How does a binder hold on to a helical surface where greasy side chains lie right beside charged ones? Hydrocarbon gains from being buried, while a charged or polar group gives up its water only at a cost, which a suitable partner must repay. That is the problem posed by this site on a bacterial PCRF domain-containing protein, and our binder is a nanobody. All the structures here are computed, and every verdict on binding is a prediction drawn from the modelled interface, with nothing measured.

The target: MNALDFCKGMEIELTAWKAKLYDVMRKIERLSTGEKGKMLMNIQDLNIALTEMEDKIESLKTECPSDWSPQKKKIDDAHVDMRSKYEETMAYIGKASPVSIPG

The starting nanobody: EVQLVESGGGTVQPGGSLRLSCEVSGTFLFIKKWGWDRQAPGKQRELVATITYSGRTTYADSVKGRFAISRDKDKNTVYLEMNNLKPEDTAVYYCDVEYAGPYSFIPERSWGQGTQVTVSS

Predicted complex (target, then binder):
Amino acid sequence: MNALDFCKGMEIELTAWKAKLYDVMRKIERLSTGEKGKMLMNIQDLNIALTEMEDKIESLKTECPSDWSPQKKKIDDAHVDMRSKYEETMAYIGKASPVSIPG
Amino acid sequence: EVQLVESGGGTVQPGGSLRLSCEVSGTFLFIKKWGWDRQAPGKQRELVATITYSGRTTYADSVKGRFAISRDKDKNTVYLEMNNLKPEDTAVYYCDVEYAGPYSFIPERSWGQGTQVTVSS
């Protein structure tokens, strides 16, 4: 796999994550102000993780280094971290809502 | 629900320097990206520079090497250092942010009122 193929795959994943974050935000708007407050940290962490992953992918695309293994590792690690933060958030939404929200 | 206040504009000779500042205040959860745009009379607004939360910067080709965007990590303030200014840099410069509010989770953009930069011989 070359850097371009990897970046194309990660752009697709970023698009999916943006849609998931938007959907999470819409679900949270239906919760009480108190429940929203409990989730502000999770939402901030998701926004930070998404922004950092986006930045790393854009850097790889524009710099085109011949040895991109360090950048690949950083992007892979960011992706794992974002998935973990997303799963935590969805678990909390399920506990806070009387109506089940598929994750 | 954010307010942006630009400062530092003015008139300088070609080759001169200016430093623009933009202070962001109000109610928000997270600012993702800060930026500067400009619009000269009769022209379309163009992106000049951006900086993200994590510090990655971008620049329009016309300002690369001459302009530098930065932010104060402890404040919600973004700067634009403009060096070796040319008459074609004459424009109104707008600060902008992309942010999320604490109880409206839809990302939004806001712009300031702008500050005039004039480069005249």

Residues are numbered sequentially along each chain, with no antibody numbering scheme. Each trial makes a change to the working design, the best one so far.

The nanobody's Ser54, in CDR2, hydrogen-bonds to the target's Asp55. Does S54N undermine what the working design already does well? Yes, predicted binding suffers. The model cannot place this variant reliably, so there are no new contacts to read. Asparagine can also donate a hydrogen bond, but its amide may need more room than there is.

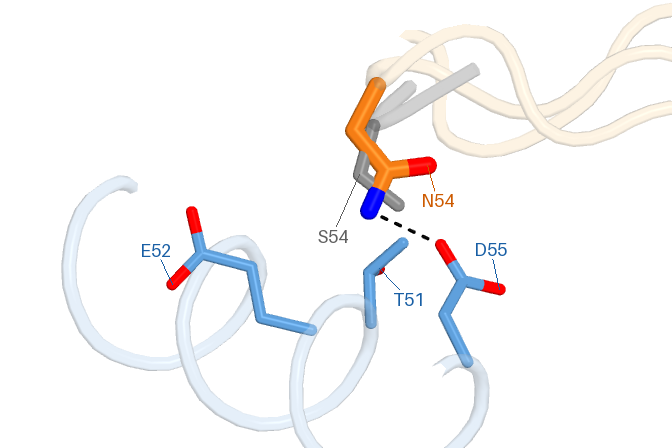
S54N near the target's Thr51, Glu52 and Asp55, with the old side chain gray, the new one orange and target residues blue. The close-ups each come from a single predicted structure, whose polar contacts are dashed; the text follows the consensus of the predictions, so the two can differ.

Does S54K, which trades that same serine's bond to Asp55 for a positive charge, do anything to binding? Yes, it is predicted to weaken it, and the pose is again uncertain. Lysine looks like a natural partner for aspartate, but a long side chain probably cannot exploit an acid so close at hand.

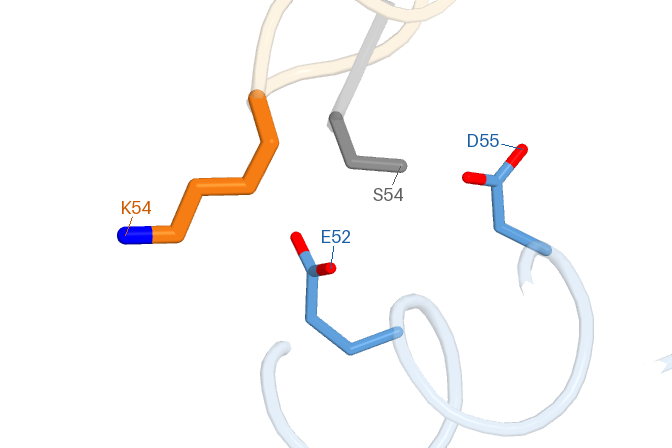
S54K with the target's Glu52 and Asp55.

In CDR3, Phe105 lies against the target's Met25, Glu29 and Ile43. Is the F105Y variant predicted to be the better binder? No, it is comparable, and phenylalanine stays. The tyrosine meets Leu21, Tyr22 and Met25, while the nanobody's Tyr103 picks up the target's Leu40. An aromatic ring apparently finds nonpolar company in either arrangement.

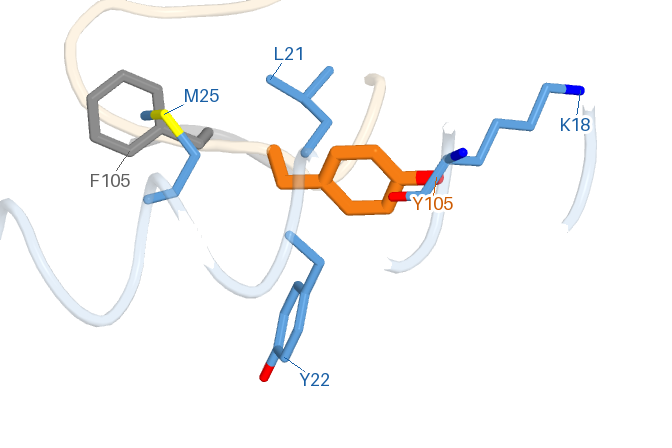
F105Y with the target's Lys18, Leu21, Tyr22 and Met25, the old binder laid onto the new pose.

Tyr53 of CDR2 rests on the target's Ile48. Would you rate Y53S positive, negative or null for predicted affinity? Negative, most likely. No dependable pose emerges. Serine keeps a hydroxyl but has no ring, which suggests that the ring's cover over the isoleucine is what matters.

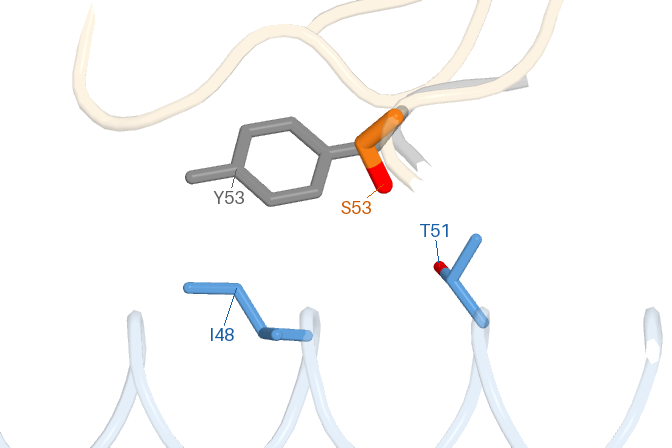
Y53S with the target's Ile48 and Thr51.

The nanobody's Thr52 touches the target's Asp55 and hydrogen-bonds to it. Does T52H undermine the working design? No, it keeps pace in the prediction, though it is not adopted. Histidine leans on Thr51 and Asp55 without the hydrogen bond. Elsewhere, the nanobody's Tyr103 gains Leu40, and its Lys32 is no longer near the target's like-charged Lys18. The lost bond seems replaceable.

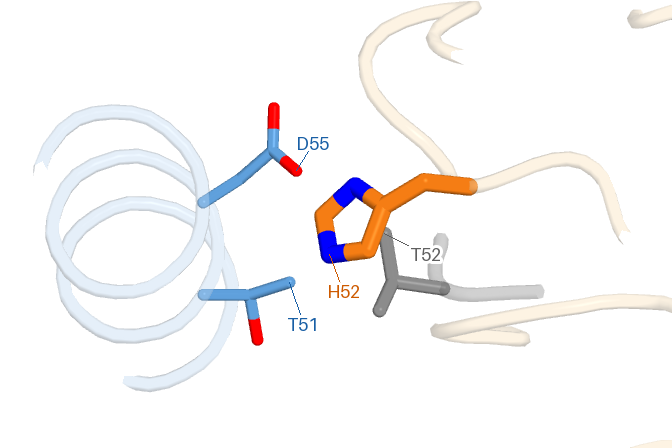
T52H with the target's Thr51 and Asp55.

Does S54A, removing the hydroxyl that Ser54 offers the target's Asp55, do anything to binding? Not really: it is predicted to be neutral, and serine remains. Alanine still nestles against Asp55. Set beside asparagine and lysine, this suggests that smallness counts for more here than hydrogen bonding.

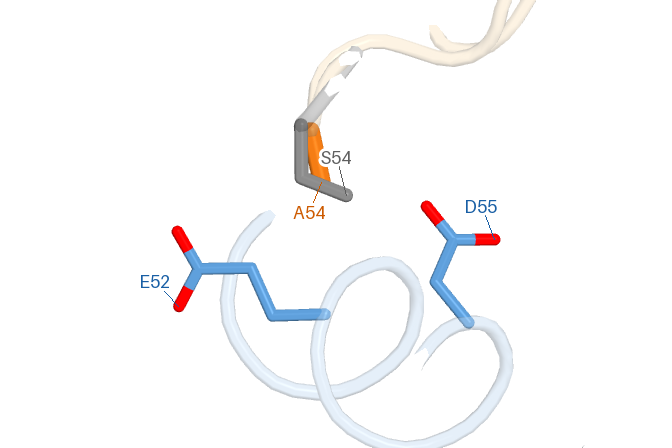
S54A with the target's Glu52 and Asp55.

Y53Q puts a flexible amide where the nanobody's tyrosine covers Ile48. Is this variant predicted to bind better? No, far worse, and its placement is unreliable. Glutamine has more reach than serine, yet neither supplies a broad nonpolar face for the isoleucine. Why glutamine costs so much is unclear.

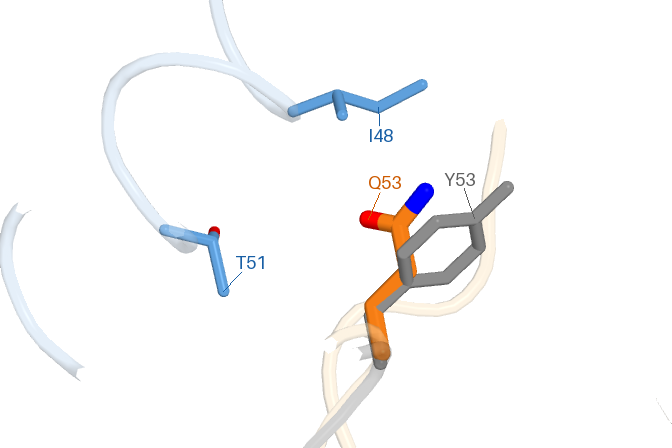
Y53Q with the target's Ile48 and Thr51.

Lys32, in CDR1, forms a salt bridge with the target's Glu54 but also sits near its Lys18. Is K32E positive, negative or null for predicted affinity? Strongly negative, most likely. The model settles on no convincing complex. Reversing the charge would set acid against acid at Glu54, and any attraction to Lys18 apparently cannot make up for that.

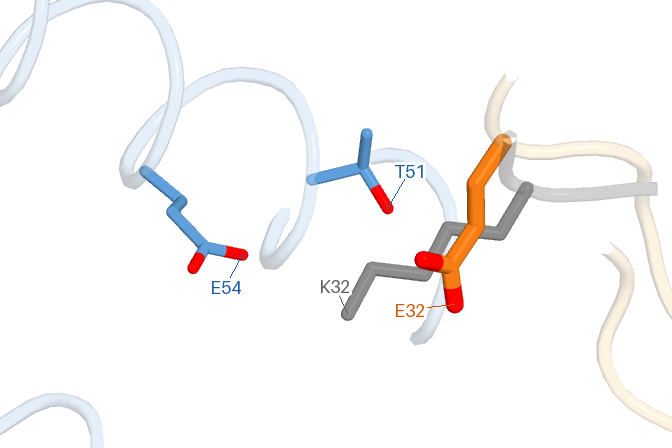
K32E with the target's Thr51 and Glu54.

Thr58 in the nanobody's CDR2 has no lasting contact with the target. Does T58K undermine anything? No, predicted binding holds level, and we keep threonine. The lysine only grazes the target's Glu58. Opposite charges that meet loosely, probably still surrounded by water, tend to gain little.

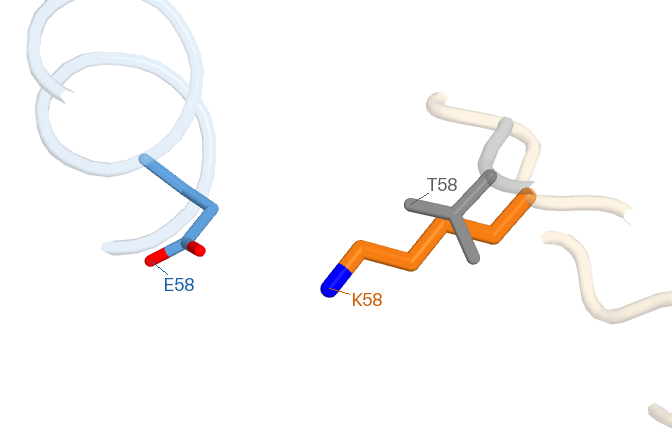
T58K with the target's Glu58.

Phe30 of CDR1 sits against the target's Asn47 and Ile48. Does F30H do anything to binding? Not really, the prediction is neutral, so phenylalanine stays. Histidine keeps both neighbours and hydrogen-bonds to Thr51, as does the nanobody's Lys32, now clear of Lys18. The added polar contacts may simply offset the loss of a greasier ring.

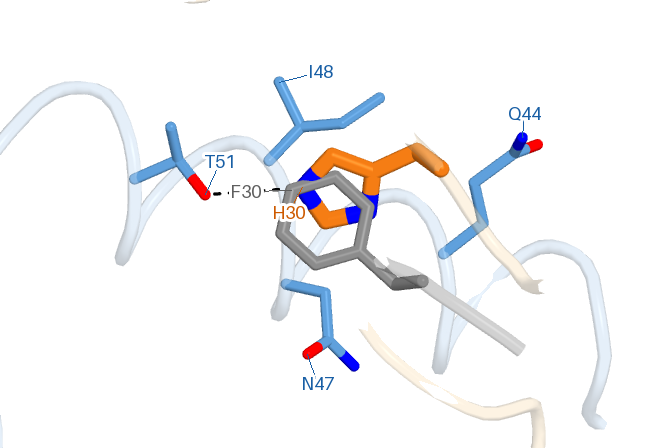
F30H with the target's Gln44, Asn47, Ile48 and Thr51.

F30W brings a larger ring to the spot where Phe30 meets Asn47 and Ile48. Is this variant predicted to be the better binder? No, worse, with no trustworthy pose. Tryptophan offers more surface to bury, but that helps only if it fits, and the space may be too tight.

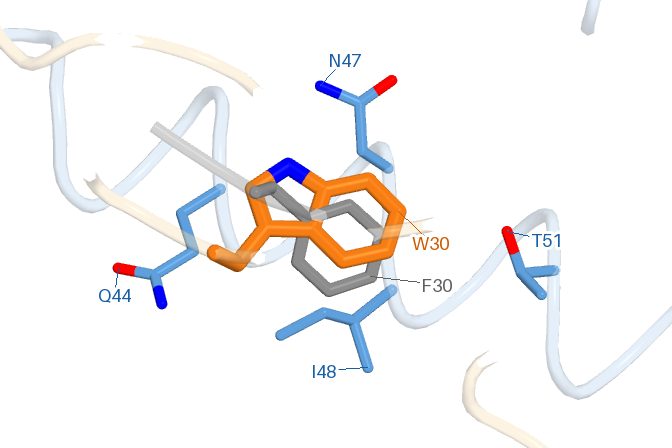
F30W with the target's Gln44, Asn47, Ile48 and Thr51.

How would you rate F30G, which removes the side chain lying on Asn47 and Ile48, for predicted affinity? Negative, most likely. The model cannot locate this variant with any assurance either. Glycine presumably leaves a gap over Ile48 and may also loosen the loop.

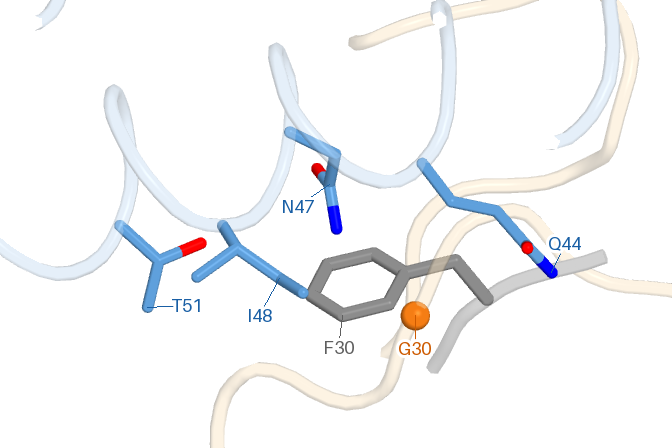
F30G with the target's Gln44, Asn47, Ile48 and Thr51.

Ile106, in CDR3, contacts the target's Tyr22. Does I106T undermine the working design? No, it is predicted to keep pace, and isoleucine is retained. Threonine only brushes Tyr22, and the nanobody's Lys32 loses its proximity to Lys18. Either the tyrosine contact contributes little, or the eased repulsion makes up for it.

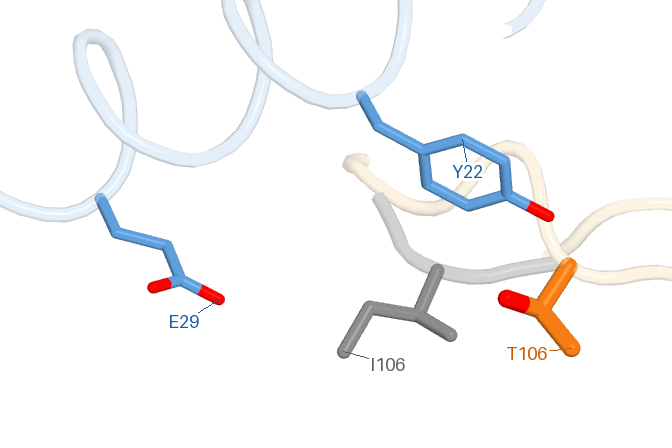
I106T with the target's Tyr22 and Glu29.

Recall that the nanobody's Phe105 touches Met25, Glu29 and Ile43. Does F105R do anything to binding? Yes, it weakens it sharply in the prediction, and the pose becomes doubtful. Glu29 might seem to invite arginine, but the other neighbours are nonpolar. Since tyrosine is tolerated, the likely trouble is burying a charge where a ring belongs.

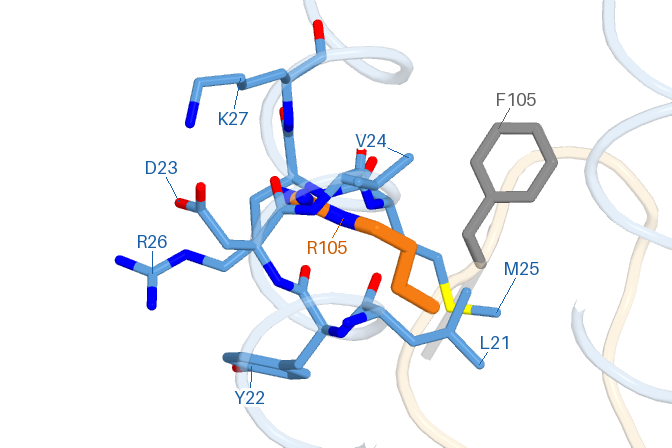
F105R amid the target's Leu21 to Lys27, the variant laid onto the earlier design's pose.

F30L swaps the ring on Asn47 and Ile48 for a branched aliphatic side chain. Is this variant predicted to bind better? No, about equally, and it is set aside. Leucine holds both contacts, while the nanobody's Leu29 loses Leu40 and its Lys32 parts from Lys18. Position 30 seems to need moderate bulk more than aromaticity.

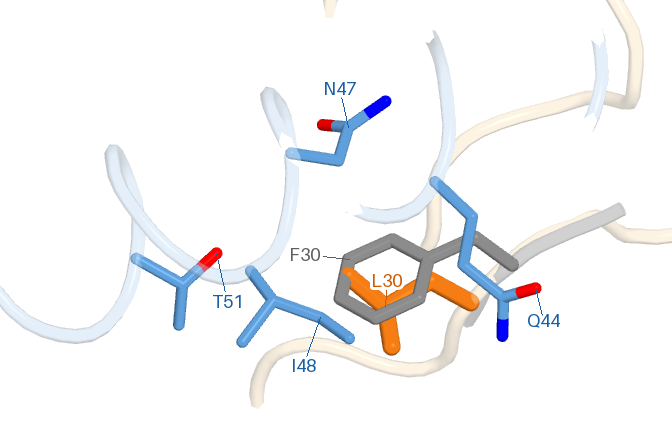
F30L with the target's Gln44, Asn47, Ile48 and Thr51.

Ala100, in CDR3, makes no consistent contact with the target. Is A100T positive, negative or null for predicted affinity? Positive, most likely, and this variant becomes the working design. Threonine just reaches the target's Asn47. So light a touch hardly explains the gain, though the branched side chain may also steady the loop.

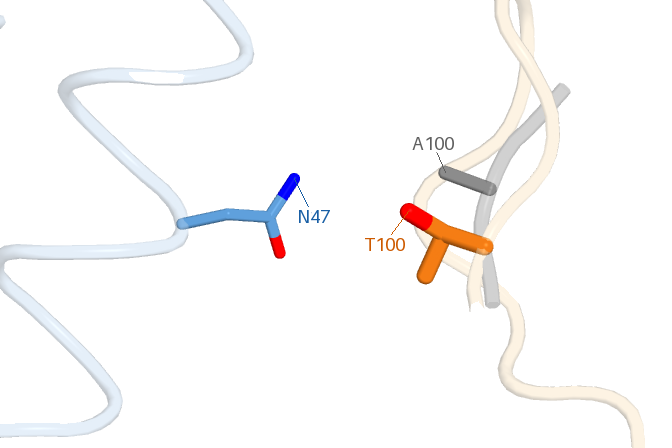
A100T with the target's Asn47.

With Thr100 in place, the nanobody's Phe30 touches Asn47, Ile48 and Thr51. Does F30Y undermine this working design? Yes, predicted binding falls. Tyrosine stays against Asn47 and Ile48 and hydrogen-bonds to Thr51 and the backbone of Asn47, but the nanobody's Ile106 loses Tyr22. Like tryptophan, it may be too large, here nudging the binder out of place despite the new bonds.

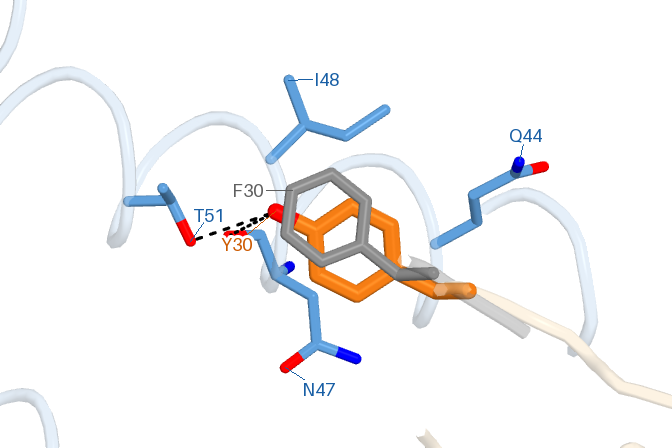
F30Y with the target's Gln44, Asn47, Ile48 and Thr51.

The nanobody's Thr100 only skims the target's Asn47. Does T100E do anything to binding? Yes, it is predicted to weaken it, so threonine stays. Glutamate does form a hydrogen bond to Asn47, but a neutral amide may not repay the cost of stripping water from a carboxylate.

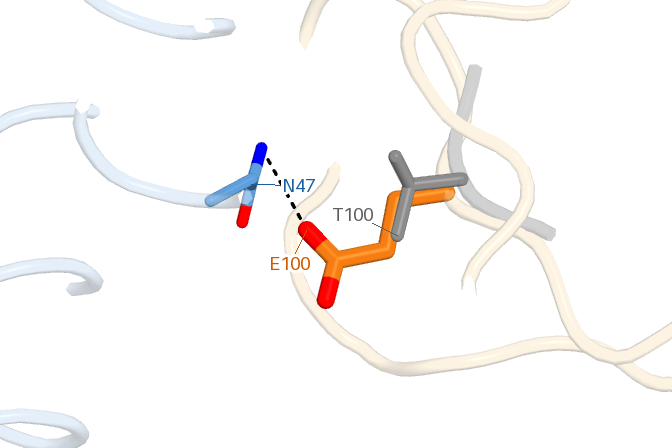
T100E with the target's Asn47.

In the working design, Leu29 of CDR1 lies against the target's Leu40, Ile43 and Gln44, and its backbone hydrogen-bonds to Gln44. Is the L29V variant predicted to be the better binder? Yes, far better, and it becomes the working design. Valine itself keeps no regular contact. Instead, the nanobody's Phe28 settles on Leu40, its Arg56 reaches Ser59 and its Thr100 hydrogen-bonds to Asn47, while Ser54 gives up its bond to Asp55. The shorter side chain plausibly lets the whole binder seat itself better.

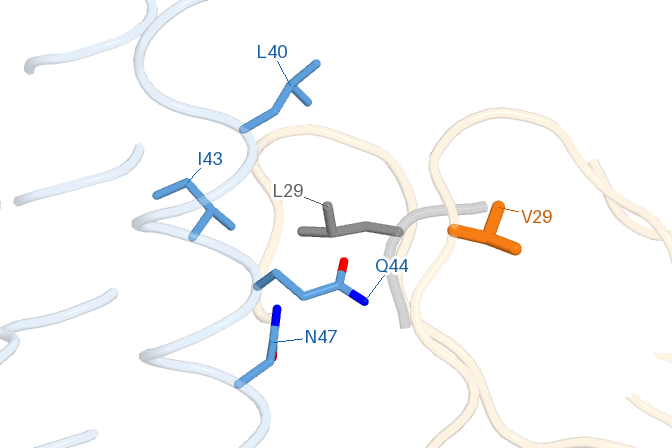
L29V with the target's Leu40, Ile43, Gln44 and Asn47.

The best design overall therefore carries L29V/A100T. It is predicted to bind far better than the starting nanobody, although confidence in its modelled interface is only moderate.

Its sequence: EVQLVESGGGTVQPGGSLRLSCEVSGTFVFIKKWGWDRQAPGKQRELVATITYSGRTTYADSVKGRFAISRDKDKNTVYLEMNNLKPEDTAVYYCDVEYTGPYSFIPERSWGQGTQVTVSS

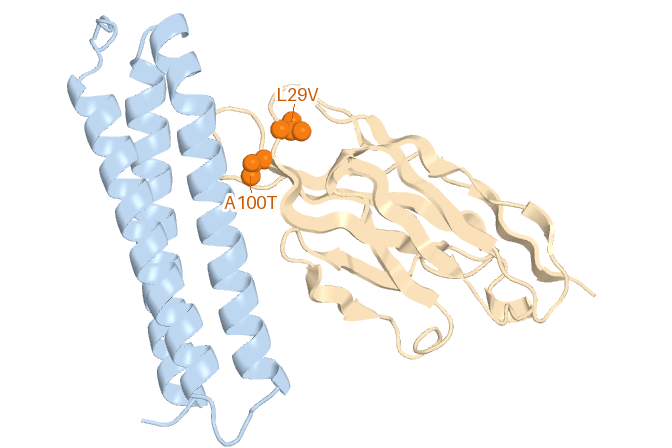
The whole final complex, with the target pale blue, the binder pale orange and the side chains that differ from the start as orange spheres.

So what does this target want from a binder? The predictions favor nonpolar cover for its greasy stretches. In the final model, the nanobody's Phe105 lies among the target's Leu21, Val24, Met25, Ile43, Leu46 and Asn47, flanked by Tyr103 on Ile28, Lys36 and Leu40 and by Ile106 on Tyr22 and Met25. Position 105 does well with an uncharged ring and badly with arginine. The target's Ile48 is best covered by a ring at binder position 53 and a medium-sized side chain at 30, where phenylalanine, leucine and histidine serve, but glycine, tryptophan and tyrosine fall short.

Along the acidic stretch, the predictions favor keeping the nanobody's Lys32 opposite Glu54, with no acid in its place, and a small residue at binder position 54 beside Asp55. The nanobody's Arg56, never varied, lies along Asp55 and Glu58 and hydrogen-bonds to Ser59 and Thr62. At the target's Asn47, which also bonds to the backbone of the nanobody's Ser104, neutral threonine at position 100 is preferred to alanine or glutamate. Valine is preferred to leucine at 29, with the neighbouring Phe28 covering Leu40. Above all, avoid judging a change by its own contacts alone, because here the predictions favor the fit of the whole interface over any one added hydrogen bond.